Tuning a nanobody against ribosomal protein uS15

The starting design is a 123-residue nanobody that lays its three binding loops, CDR1 to CDR3, across a helix and nearby loops of small ribosomal subunit protein uS15 from Methanosarcina acetivorans.

Target sequence: MAKMHTKRKGKSSSTRPIRTDPPEWCKIGADEVTTIVLDLWKQGVSTAEIGMVLRDRYGVPDAKLITGKKVTTILKENNVAPNIPEDLTNLIVKALGLRKHLSVNKKDVHNKRSLNLTESKIRRLVKYYKQEKVLPRDWFYKPETAEMMITR

Starting binder: EVQLVESGGGVVQPGGSLRLSCAASGFSIRFIRLYWYRQAAGIERELIASISGGGRLKYVDSVKGRFTISRDNSENTMYLQMNSLRAEDTGLYYCTAAKPSLDGDTLRLTHYWGQGTLVTVSS

Predicted starting complex, target first:
């Protein structure tokens, strides 16, 4: 099957030549990968997309192979806080836990009310943070994908 | 616990500059709306500048072009750069932070205030 683009070395996803390039001076090195990760994150690119950009545009099949660190670890070590405020994140985590519980315990009226109240609080905070320009105007809470957003 | 501490005030001649700082402790200023107020003798406290959680800036007309509000989240500190100072800028300068919370399903903003730093513009 077609492979990820490689520059002139022929490197591909998980396979590497026996005679690999010197990692730190002729090719994109760990410091450059870190800088690219931080710049893409600042632009709003998700961690999954950062990995794809590194592979497709810069010929880095796996940031961990070059830096020894996952993209998320690079972000944490450079003191880059998530773009979602902690109070909103905590409410989303609570709502996702309640949704998981209620998928099995459909007649739990108490926790269904708790879910409704929690998601109402989420919508109120999202409105506030949009007004504050903390969240983009088109941001929305979607329970099906919200877990990926809070791990960012 | 929650504390805002202003500094950088002093005596300066007309046309001079000062940079005020507002150091926060007990909470992170990240995503928090921050304000500068001032109060001249005999006058009500006046909002002069704000910076939203997302970085949107606002100024009253009397300081626009002369004052610049900014924040440094890594230092947990807000700043007010004051240039081209005038006698009418004399007063006590306060920083405030508006922290969101939910009371039931109602959004409330809790405001925290510093104690102020004095700016005197005199010839």
């Amino acid at each position: 099957m077609a492979k990820m683009h490689t520059k002139r070395k022929g490197k591909s996803s998980s396979t590497r030549p026996i005679r690999t390039d010197p990692p730190e001076w002729c090719k994109i090195g760990a410091d450059e990968v870190t800088t690219i990760v931080l710049d893409l994150w600042k632009q709003g690119v998700s961690t999954a997309e950062i990995g794809m950009v590194l592979r497709d545009r810069y010929g880095v099949p796996d940031a961990k192979l070059i830096t020894g660190k996952k993209v998320t670890t690079i972000l944490k070590e450079n003191n880059v806080a998530p773009n979602i405020p902690e109070d909103l994140t905590n409410l989303i985590v609570k709502a996702l836990g309640l949704r998981k519980h209620l998928s099995v315990n459909k007649k739990d009226v108490h926790n269904k009310r708790s879910l409704n109240l929690t998601e109402s609080k989420i919508r109120r905070l999202v409105k506030y943070y949009k007004q504050e320009k903390v969240l983009p105007r088109d941001w929305f809470y979607k329970p099906e994908t919200a877990e990926m957003m809070i791990t960012r | 616990e929650v504390q805002l501490v202003e500094s950088g005030g002093g005596v300066v001649q007309p046309g001079g500059s000062l940079r005020l700082s507002c150091a926060a402790s007990g909470f992170s200023i990240r995503f928090i709306r921050l304000y500068w107020y001032r109060q001249a003798a005999g006058i009500e406290r006046e909002l002069i500048a704000s910076i939203s959680g997302g970085g949107r800036l606002k100024y009253v007309d009397s300081v626009k072009g002369r004052f610049t509000i900014s924040r440094d989240n890594s230092e947990n500190t807000m700043y007010l750069q004051m240039n081209s100072l005038r006698a009418e800028d004399t007063g006590l300068y306060y920083c405030t932070a508006a922290k969101p919370s939910l009371d039931g399903d109602t959004l409330r903003l809790t405001h925290y205030w510093g104690q102020g730093t004095l700016v005197t513009v005199s010839s």

Residues are numbered sequentially along each chain, not by an antibody scheme. In CDR1, R30 hydrogen-bonds to target N83, and F31 nestles against target N83, I84, P85 and V134. Target E132 forms a salt bridge with binder R33 and hydrogen bonds with S52, G53 and G54 of CDR2. CDR3 covers the target helix from K121 to Y128. All structures and outcomes here are computed predictions, untested by experiment.

1. Is S52->T with R56->I in CDR2 an upgrade or a downgrade for binding? A predicted upgrade. T52 keeps serine's hydrogen bond to the backbone of target E132, and I56 replaces arginine against target K133. Removing a positive charge beside that lysine may help, though neither substitution is tested alone. This variant becomes the baseline, the design that subsequent steps modify and are compared with.

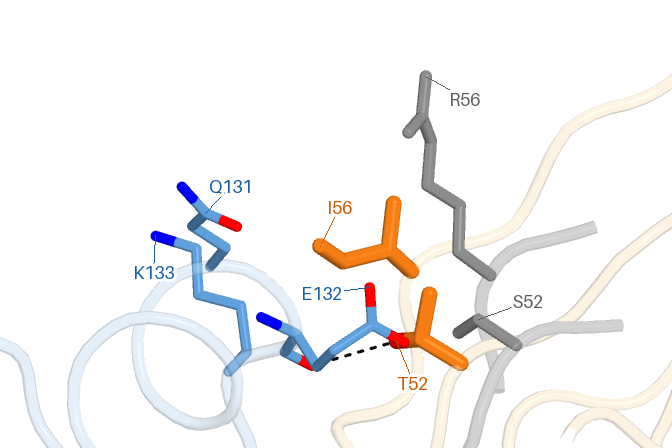
S52->T and R56->I near target E132 and K133, with old side chains gray, new ones orange and target residues blue. Throughout, dashed lines are the polar contacts of just the one model drawn; a bond that most other predictions lack is treated as absent in the text.

2. How would binding shift with F31->Y and G53->W? It would likely weaken sharply, so the baseline stays. F31 had filled the target patch around I84 and V134, and G53 had grazed target E132 and V134; now the binder cannot be placed reliably. The added bulk may crowd this area.

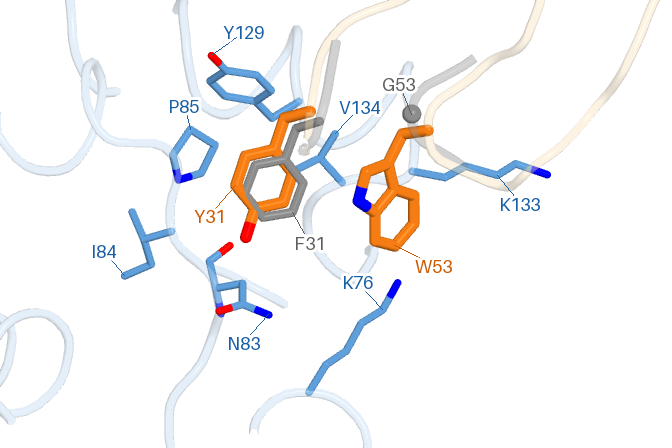
F31->Y and G53->W near target N83, I84 and V134, with the old binder laid onto the new pose.

3. Could you say whether F31->Q, D105->T and L107->Y together favour binding? No, they are predicted to be unfavourable and are discarded. The binder sits differently: Q31 only brushes target N78 and N79, T105 has no stable partner, and Y107 leaves target R124 and Y128 for K76 and N83. Losing the nonpolar ring at binder position 31 may contribute.

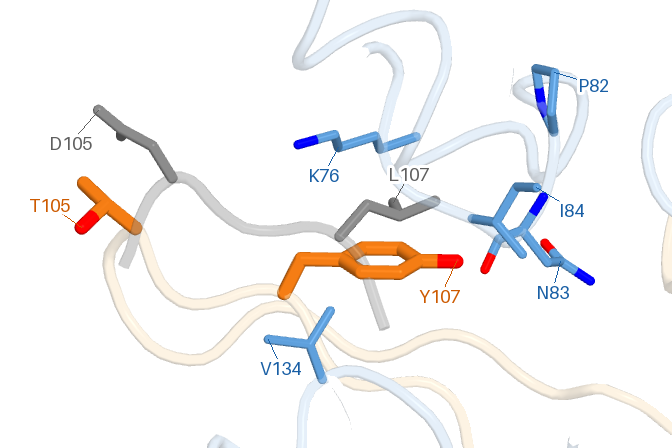
L107->Y and D105->T with target K76 and N83, the old binder overlaid on the new pose.

4. Is there any binding benefit from R30->S, P100->W and L107->W? No predicted benefit and no harm, so the baseline stands. S30 loses the hydrogen bond to target N83. In a different pose, both CDR3 positions leave target Y128, with W100 meeting target K76, P82 and V134, and W107 meeting T73, K76 and E77. The broad rings may compensate for what is lost.

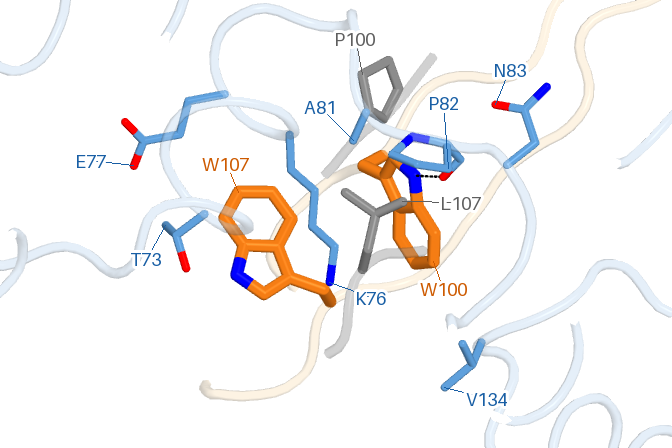
P100->W and L107->W near target T73, K76 and V134, with the old binder superimposed on the new pose.

5. In which direction do G54->D, I56->Y and L109->I move affinity? Downward; it likely drops steeply, and none is kept. D54 trades glycine's backbone hydrogen bond with target E132 for contact with K133, and binder T52 also loses E132. Y56 finds no lasting partner, while I109 stays on target Y128. The CDR2 turn may need glycine's flexibility.

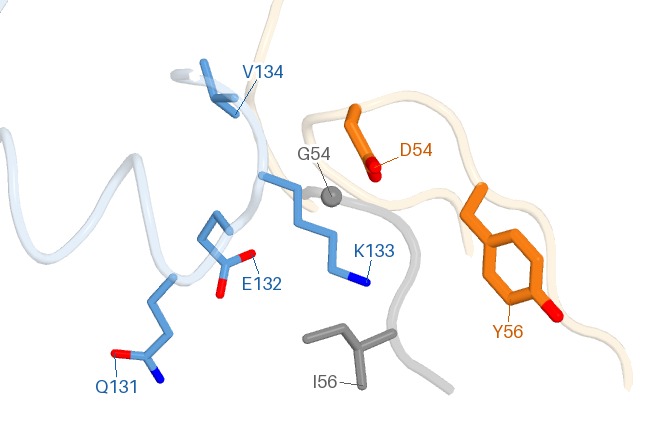
G54->D and I56->Y beside target E132 and K133.

6. If you introduce I56->K, does binding go down? No, it is predicted to hold steady, and I56 stays. Lysine lies against target K133 as isoleucine does, and binder R33 regains close contact with target E132. A positive charge is thus tolerated here, which weakens the charge explanation for step 1.

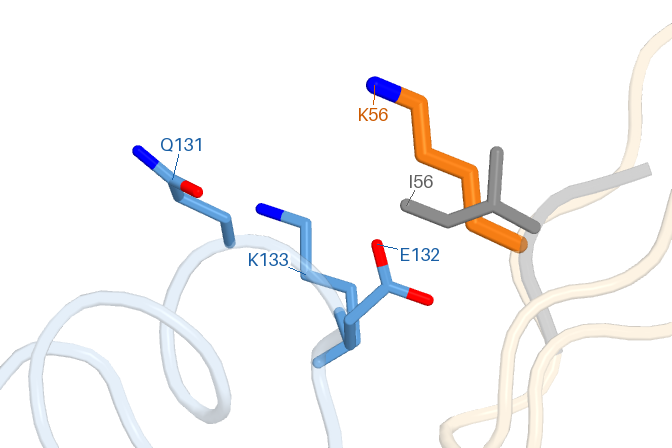
I56->K beside target Q131, E132 and K133.

7. Is L102->F in CDR3 an upgrade or a downgrade? A slight predicted upgrade, which joins the baseline. Leucine touched target K121 and R124, whereas phenylalanine touches K121 and L125. Binder L107 also moves onto L125, and the backbone of binder D105 hydrogen-bonds to R124. The ring may fit this partly nonpolar helix face a little better.

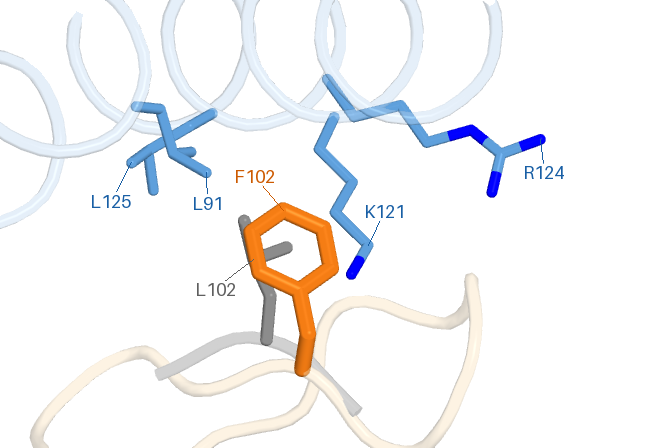
L102->F among target L91, K121, R124 and L125.

8. How would binding shift if CDR3 took on A98->S and T110->I? It would probably not shift, and neither is adopted. Position 98 only skims target Y128 with either side chain, and position 110 has no regular partner. Elsewhere, binder S74 gains target T72 and T73 while F31 loses target N83.

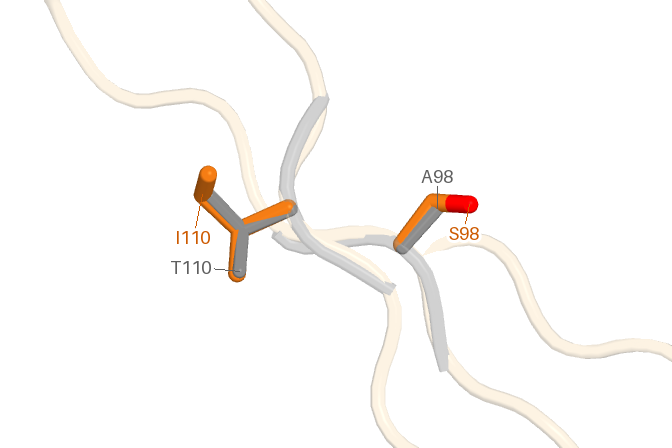
A98->S and T110->I, with the old binder laid onto the new pose.

9. Would you call R30->E, F102->L and G104->D a favourable set? No, it is modelled as unfavourable and is dropped. Where R30 grazed target N83, E30 forms a salt bridge with target K76. L102 keeps target K121 and L125, but D104 loses a faint contact with K121. Binder F31 and L107 also give up some packing, which may outweigh the new salt bridge.

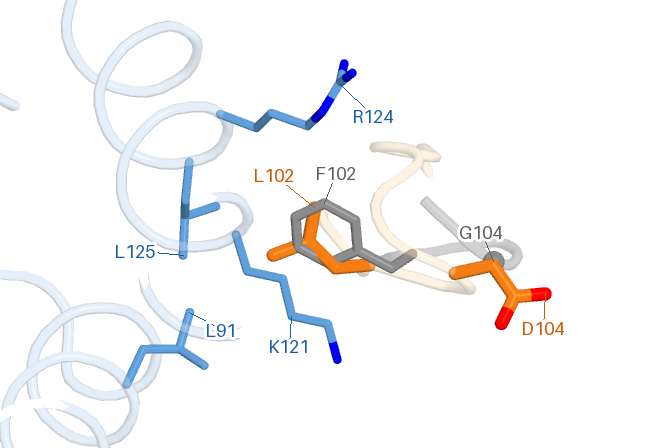
F102->L and G104->D with target K121, R124 and L125, the old binder overlaid on the new pose.

10. Does binding benefit from G54->K with F102->Y? No, the pair is a large predicted liability and is set aside. Y102 hydrogen-bonds to the backbone of target K121 but leaves L125. K54 moves from target E132 to K133, and binder T52 loses E132 too. This echoes step 5 with the opposite charge, suggesting that the loss of glycine matters more than the charge.

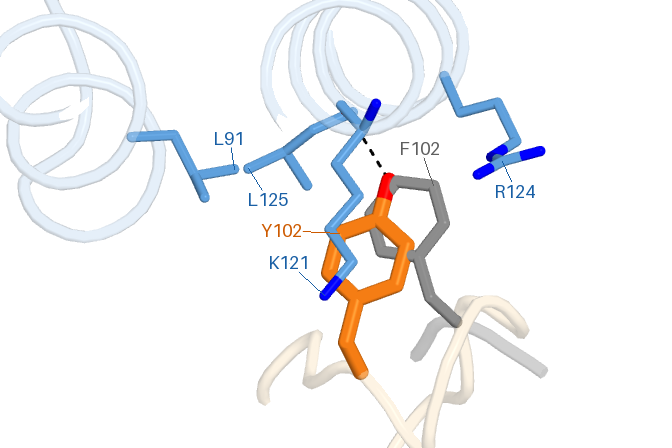
F102->Y near target K121, R124 and L125.

11. Which way do F31->M, G54->Q and P100->I push affinity? Downward, and likely by a lot, so the baseline stays. The original residues held the target's I84 patch, the E132 backbone, and L125 and Y128, respectively. With all three loops altered, no dependable binding arrangement emerges, and no single substitution can be blamed.

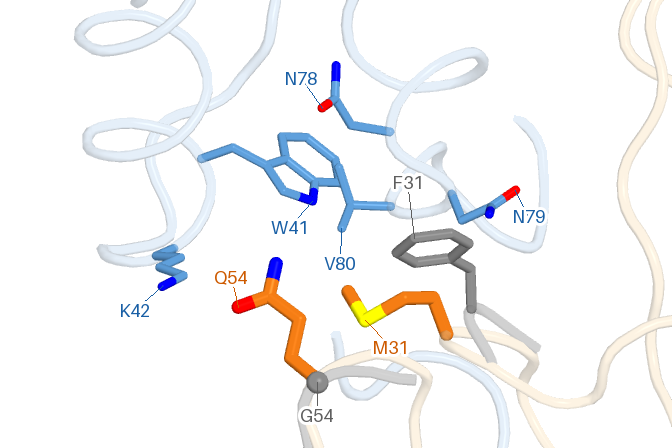
F31->M and G54->Q with target W41, K42 and N79, the old binder superimposed on the new pose.

12. If you introduce G53->Y alone, does binding go down? Yes, it is predicted to drop, and glycine stays. Glycine lightly touched target E132 and V134, while tyrosine reaches S46, K133 and V134. However, binder T52 loses target E132 and binder I56 loses K133. The ring seems to gain its contacts by displacing its CDR2 neighbours.

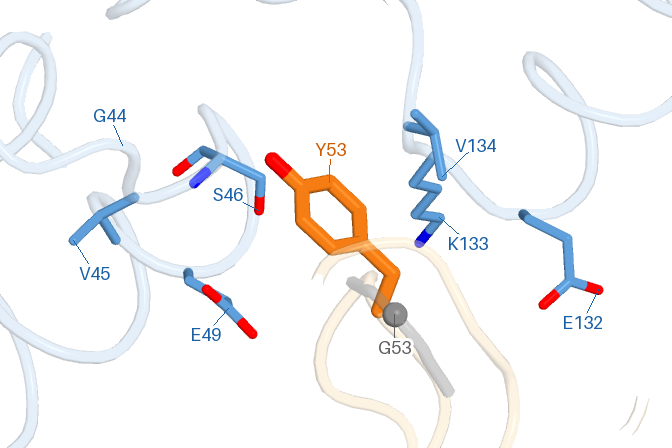
G53->Y near target S46, K133 and V134, with the old binder laid onto the new pose.

13. Is I32->L in CDR1 an upgrade or a downgrade? Neither; it is a predicted sideways move and is not adopted. Neither isomer consistently touches the target. The binder's N-terminus picks up target S14 and R16, while binder F31 loses target N83, with no apparent net effect.

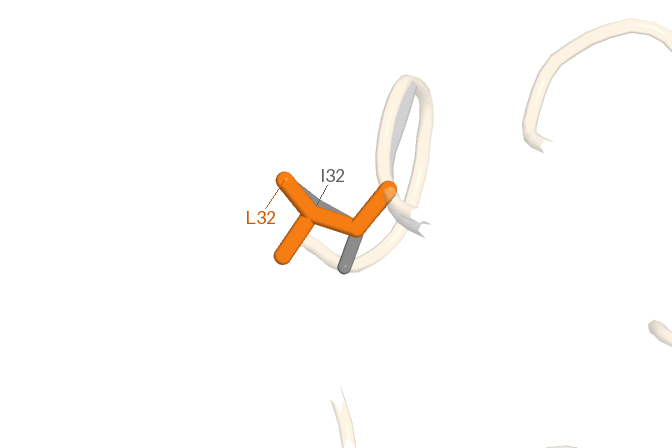
I32->L, with the old binder overlaid on the new pose.

14. How would binding shift with I32->L, A98->S and H111->Y together? It would probably strengthen, and all three enter the baseline. A98 had skimmed target Y128, but none of the new residues holds a steady contact, so contacts do not explain the gain. Only H111->Y, in CDR3, is previously untried, yet it may depend on its companions.

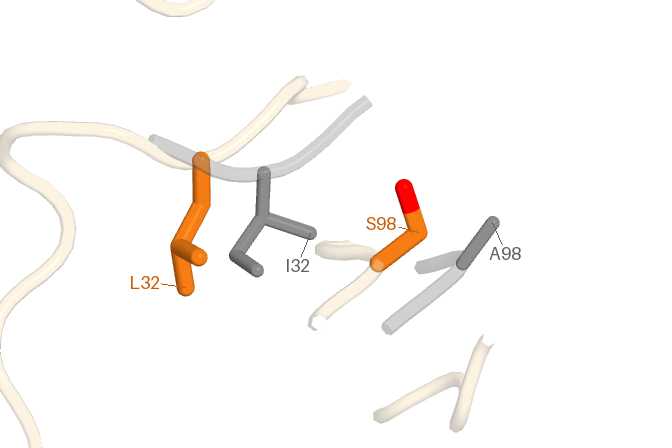
A98->S and I32->L in the binder.

15. Could you say whether F31->D with D105->Q is favourable? No, it is predicted to be unfavourable, and the baseline stands. The binder repositions, with D31 meeting target V80 instead of the I84 patch and Q105 lacking the backbone hydrogen bond to target R124. A carboxylate probably suits that largely nonpolar patch poorly.

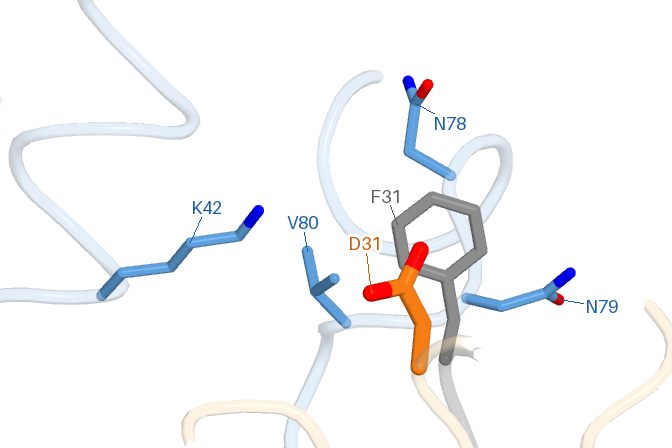
F31->D near target N78, N79 and V80, with the old binder superimposed on the new pose.

16. Is there any binding benefit from R30->Q? None; it is a predicted liability, so arginine stays. In this baseline R30 hydrogen-bonds to the backbones of target A81 and P82, whereas glutamine merely brushes P82. Binder T52 and I56 also lose target E132 and K133. Arginine's reach and hydrogen-bond donors may help hold the binder in place.

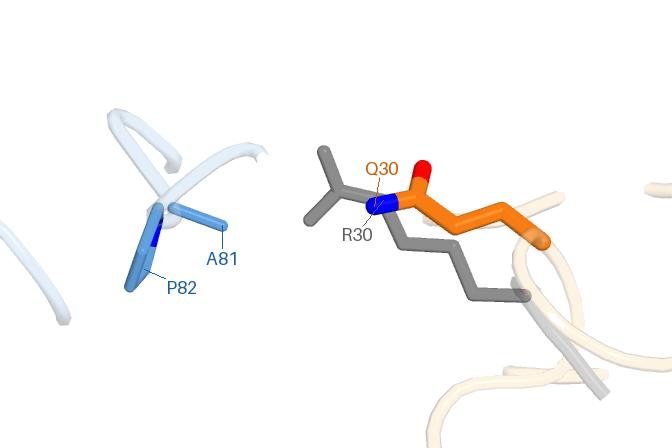
R30->Q beside target A81 and P82.

17. In which direction does F102->L move affinity? Neither; it is likely unchanged, and F102 stays. Leucine keeps target K121 and swaps L125 for R124, while binder D105 loses its hydrogen bond to R124. Taken with step 7, this suggests that the ring's advantage is marginal.

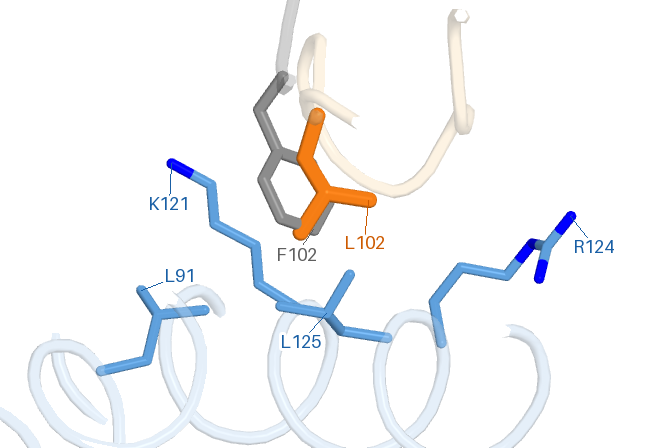
F102->L near target K121, R124 and L125, with the old binder laid onto the new pose.

18. If you introduce T52->S and I56->R, does binding go down? No, it is expected to hold steady, and the baseline is unchanged. S52 keeps the hydrogen bond to target E132. R56 leaves target K133 for a salt bridge with E132 and a hydrogen bond to the Q131 backbone. The gain in step 1 apparently depends on the surrounding sequence.

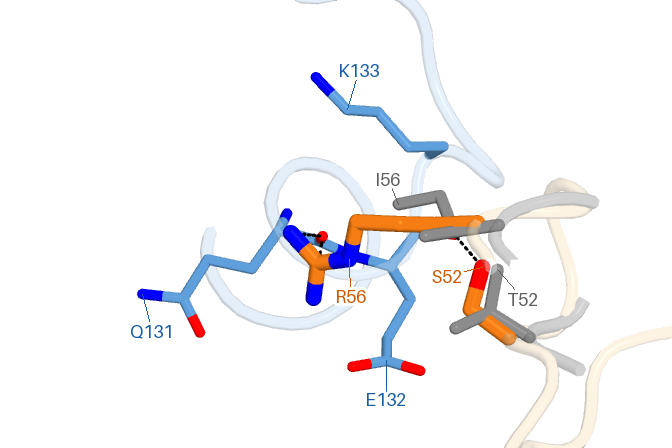
T52->S and I56->R beside target Q131, E132 and K133.

19. Is R30->S with T52->R an upgrade or a downgrade? A predicted downgrade, so neither is kept. S30 loses target A81 and P82, and R52 loses target E132. The binder slides, taking I56 off target K133 and L107 off target Y128. Serine may be too short for its site and arginine too large for its own.

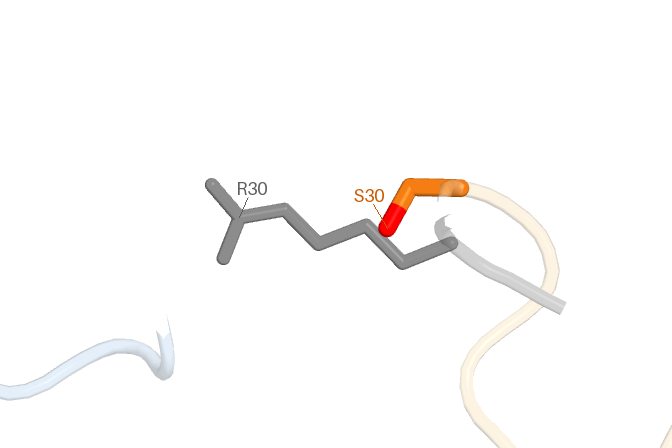
R30->S, with the old binder overlaid on the new pose.

The best design is the baseline from step 14, carrying I32->L, S52->T, R56->I, A98->S, L102->F and H111->Y. It is predicted to bind far better than the start, with moderate confidence in the modelled interface.

Final binder: EVQLVESGGGVVQPGGSLRLSCAASGFSIRFLRLYWYRQAAGIERELIASITGGGILKYVDSVKGRFTISRDNSENTMYLQMNSLRAEDTGLYYCTASKPSFDGDTLRLTYYWGQGTLVTVSS

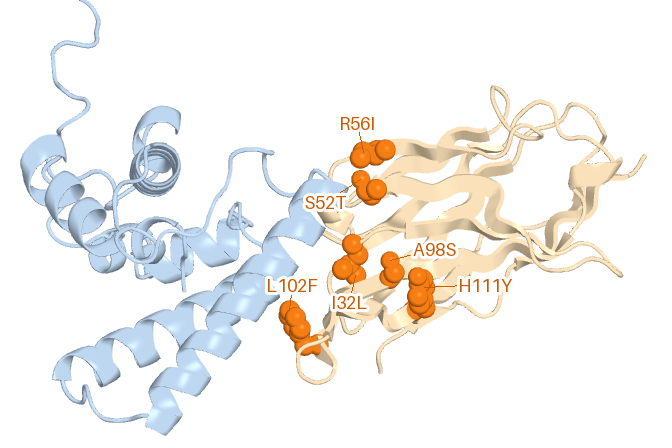
The final complex, with the target pale blue, the binder pale orange and side chains that differ from the start as orange spheres.

For this target, the predictions favour a binder that engages three neighbouring surfaces. CDR1 does best with phenylalanine at 31 against target N83, I84, P85 and V134, and a long hydrogen-bond donor, arginine, at 30. Around target E132, the favoured arrangement is a salt bridge from binder R33, a small hydroxyl side chain at 52, and glycines at 53 and 54. Binder position 56 is more permissive, accepting isoleucine, lysine or, alongside S52, arginine. On the target helix, nonpolar P100, L107 and L109 of CDR3 cover the surface around L125 and Y128, with phenylalanine or leucine at 102 beside target K121.

The predictions argue against adding bulk at binder positions 52 to 54, shortening R30 or replacing F31. Every variant lacking G54 fares far worse, and every variant lacking F31 changes or loses its pose, though both positions are only altered in combination with others. New contacts are a poor guide by themselves, since several variants gain them while giving up the hold on target E132 and are predicted to bind more weakly.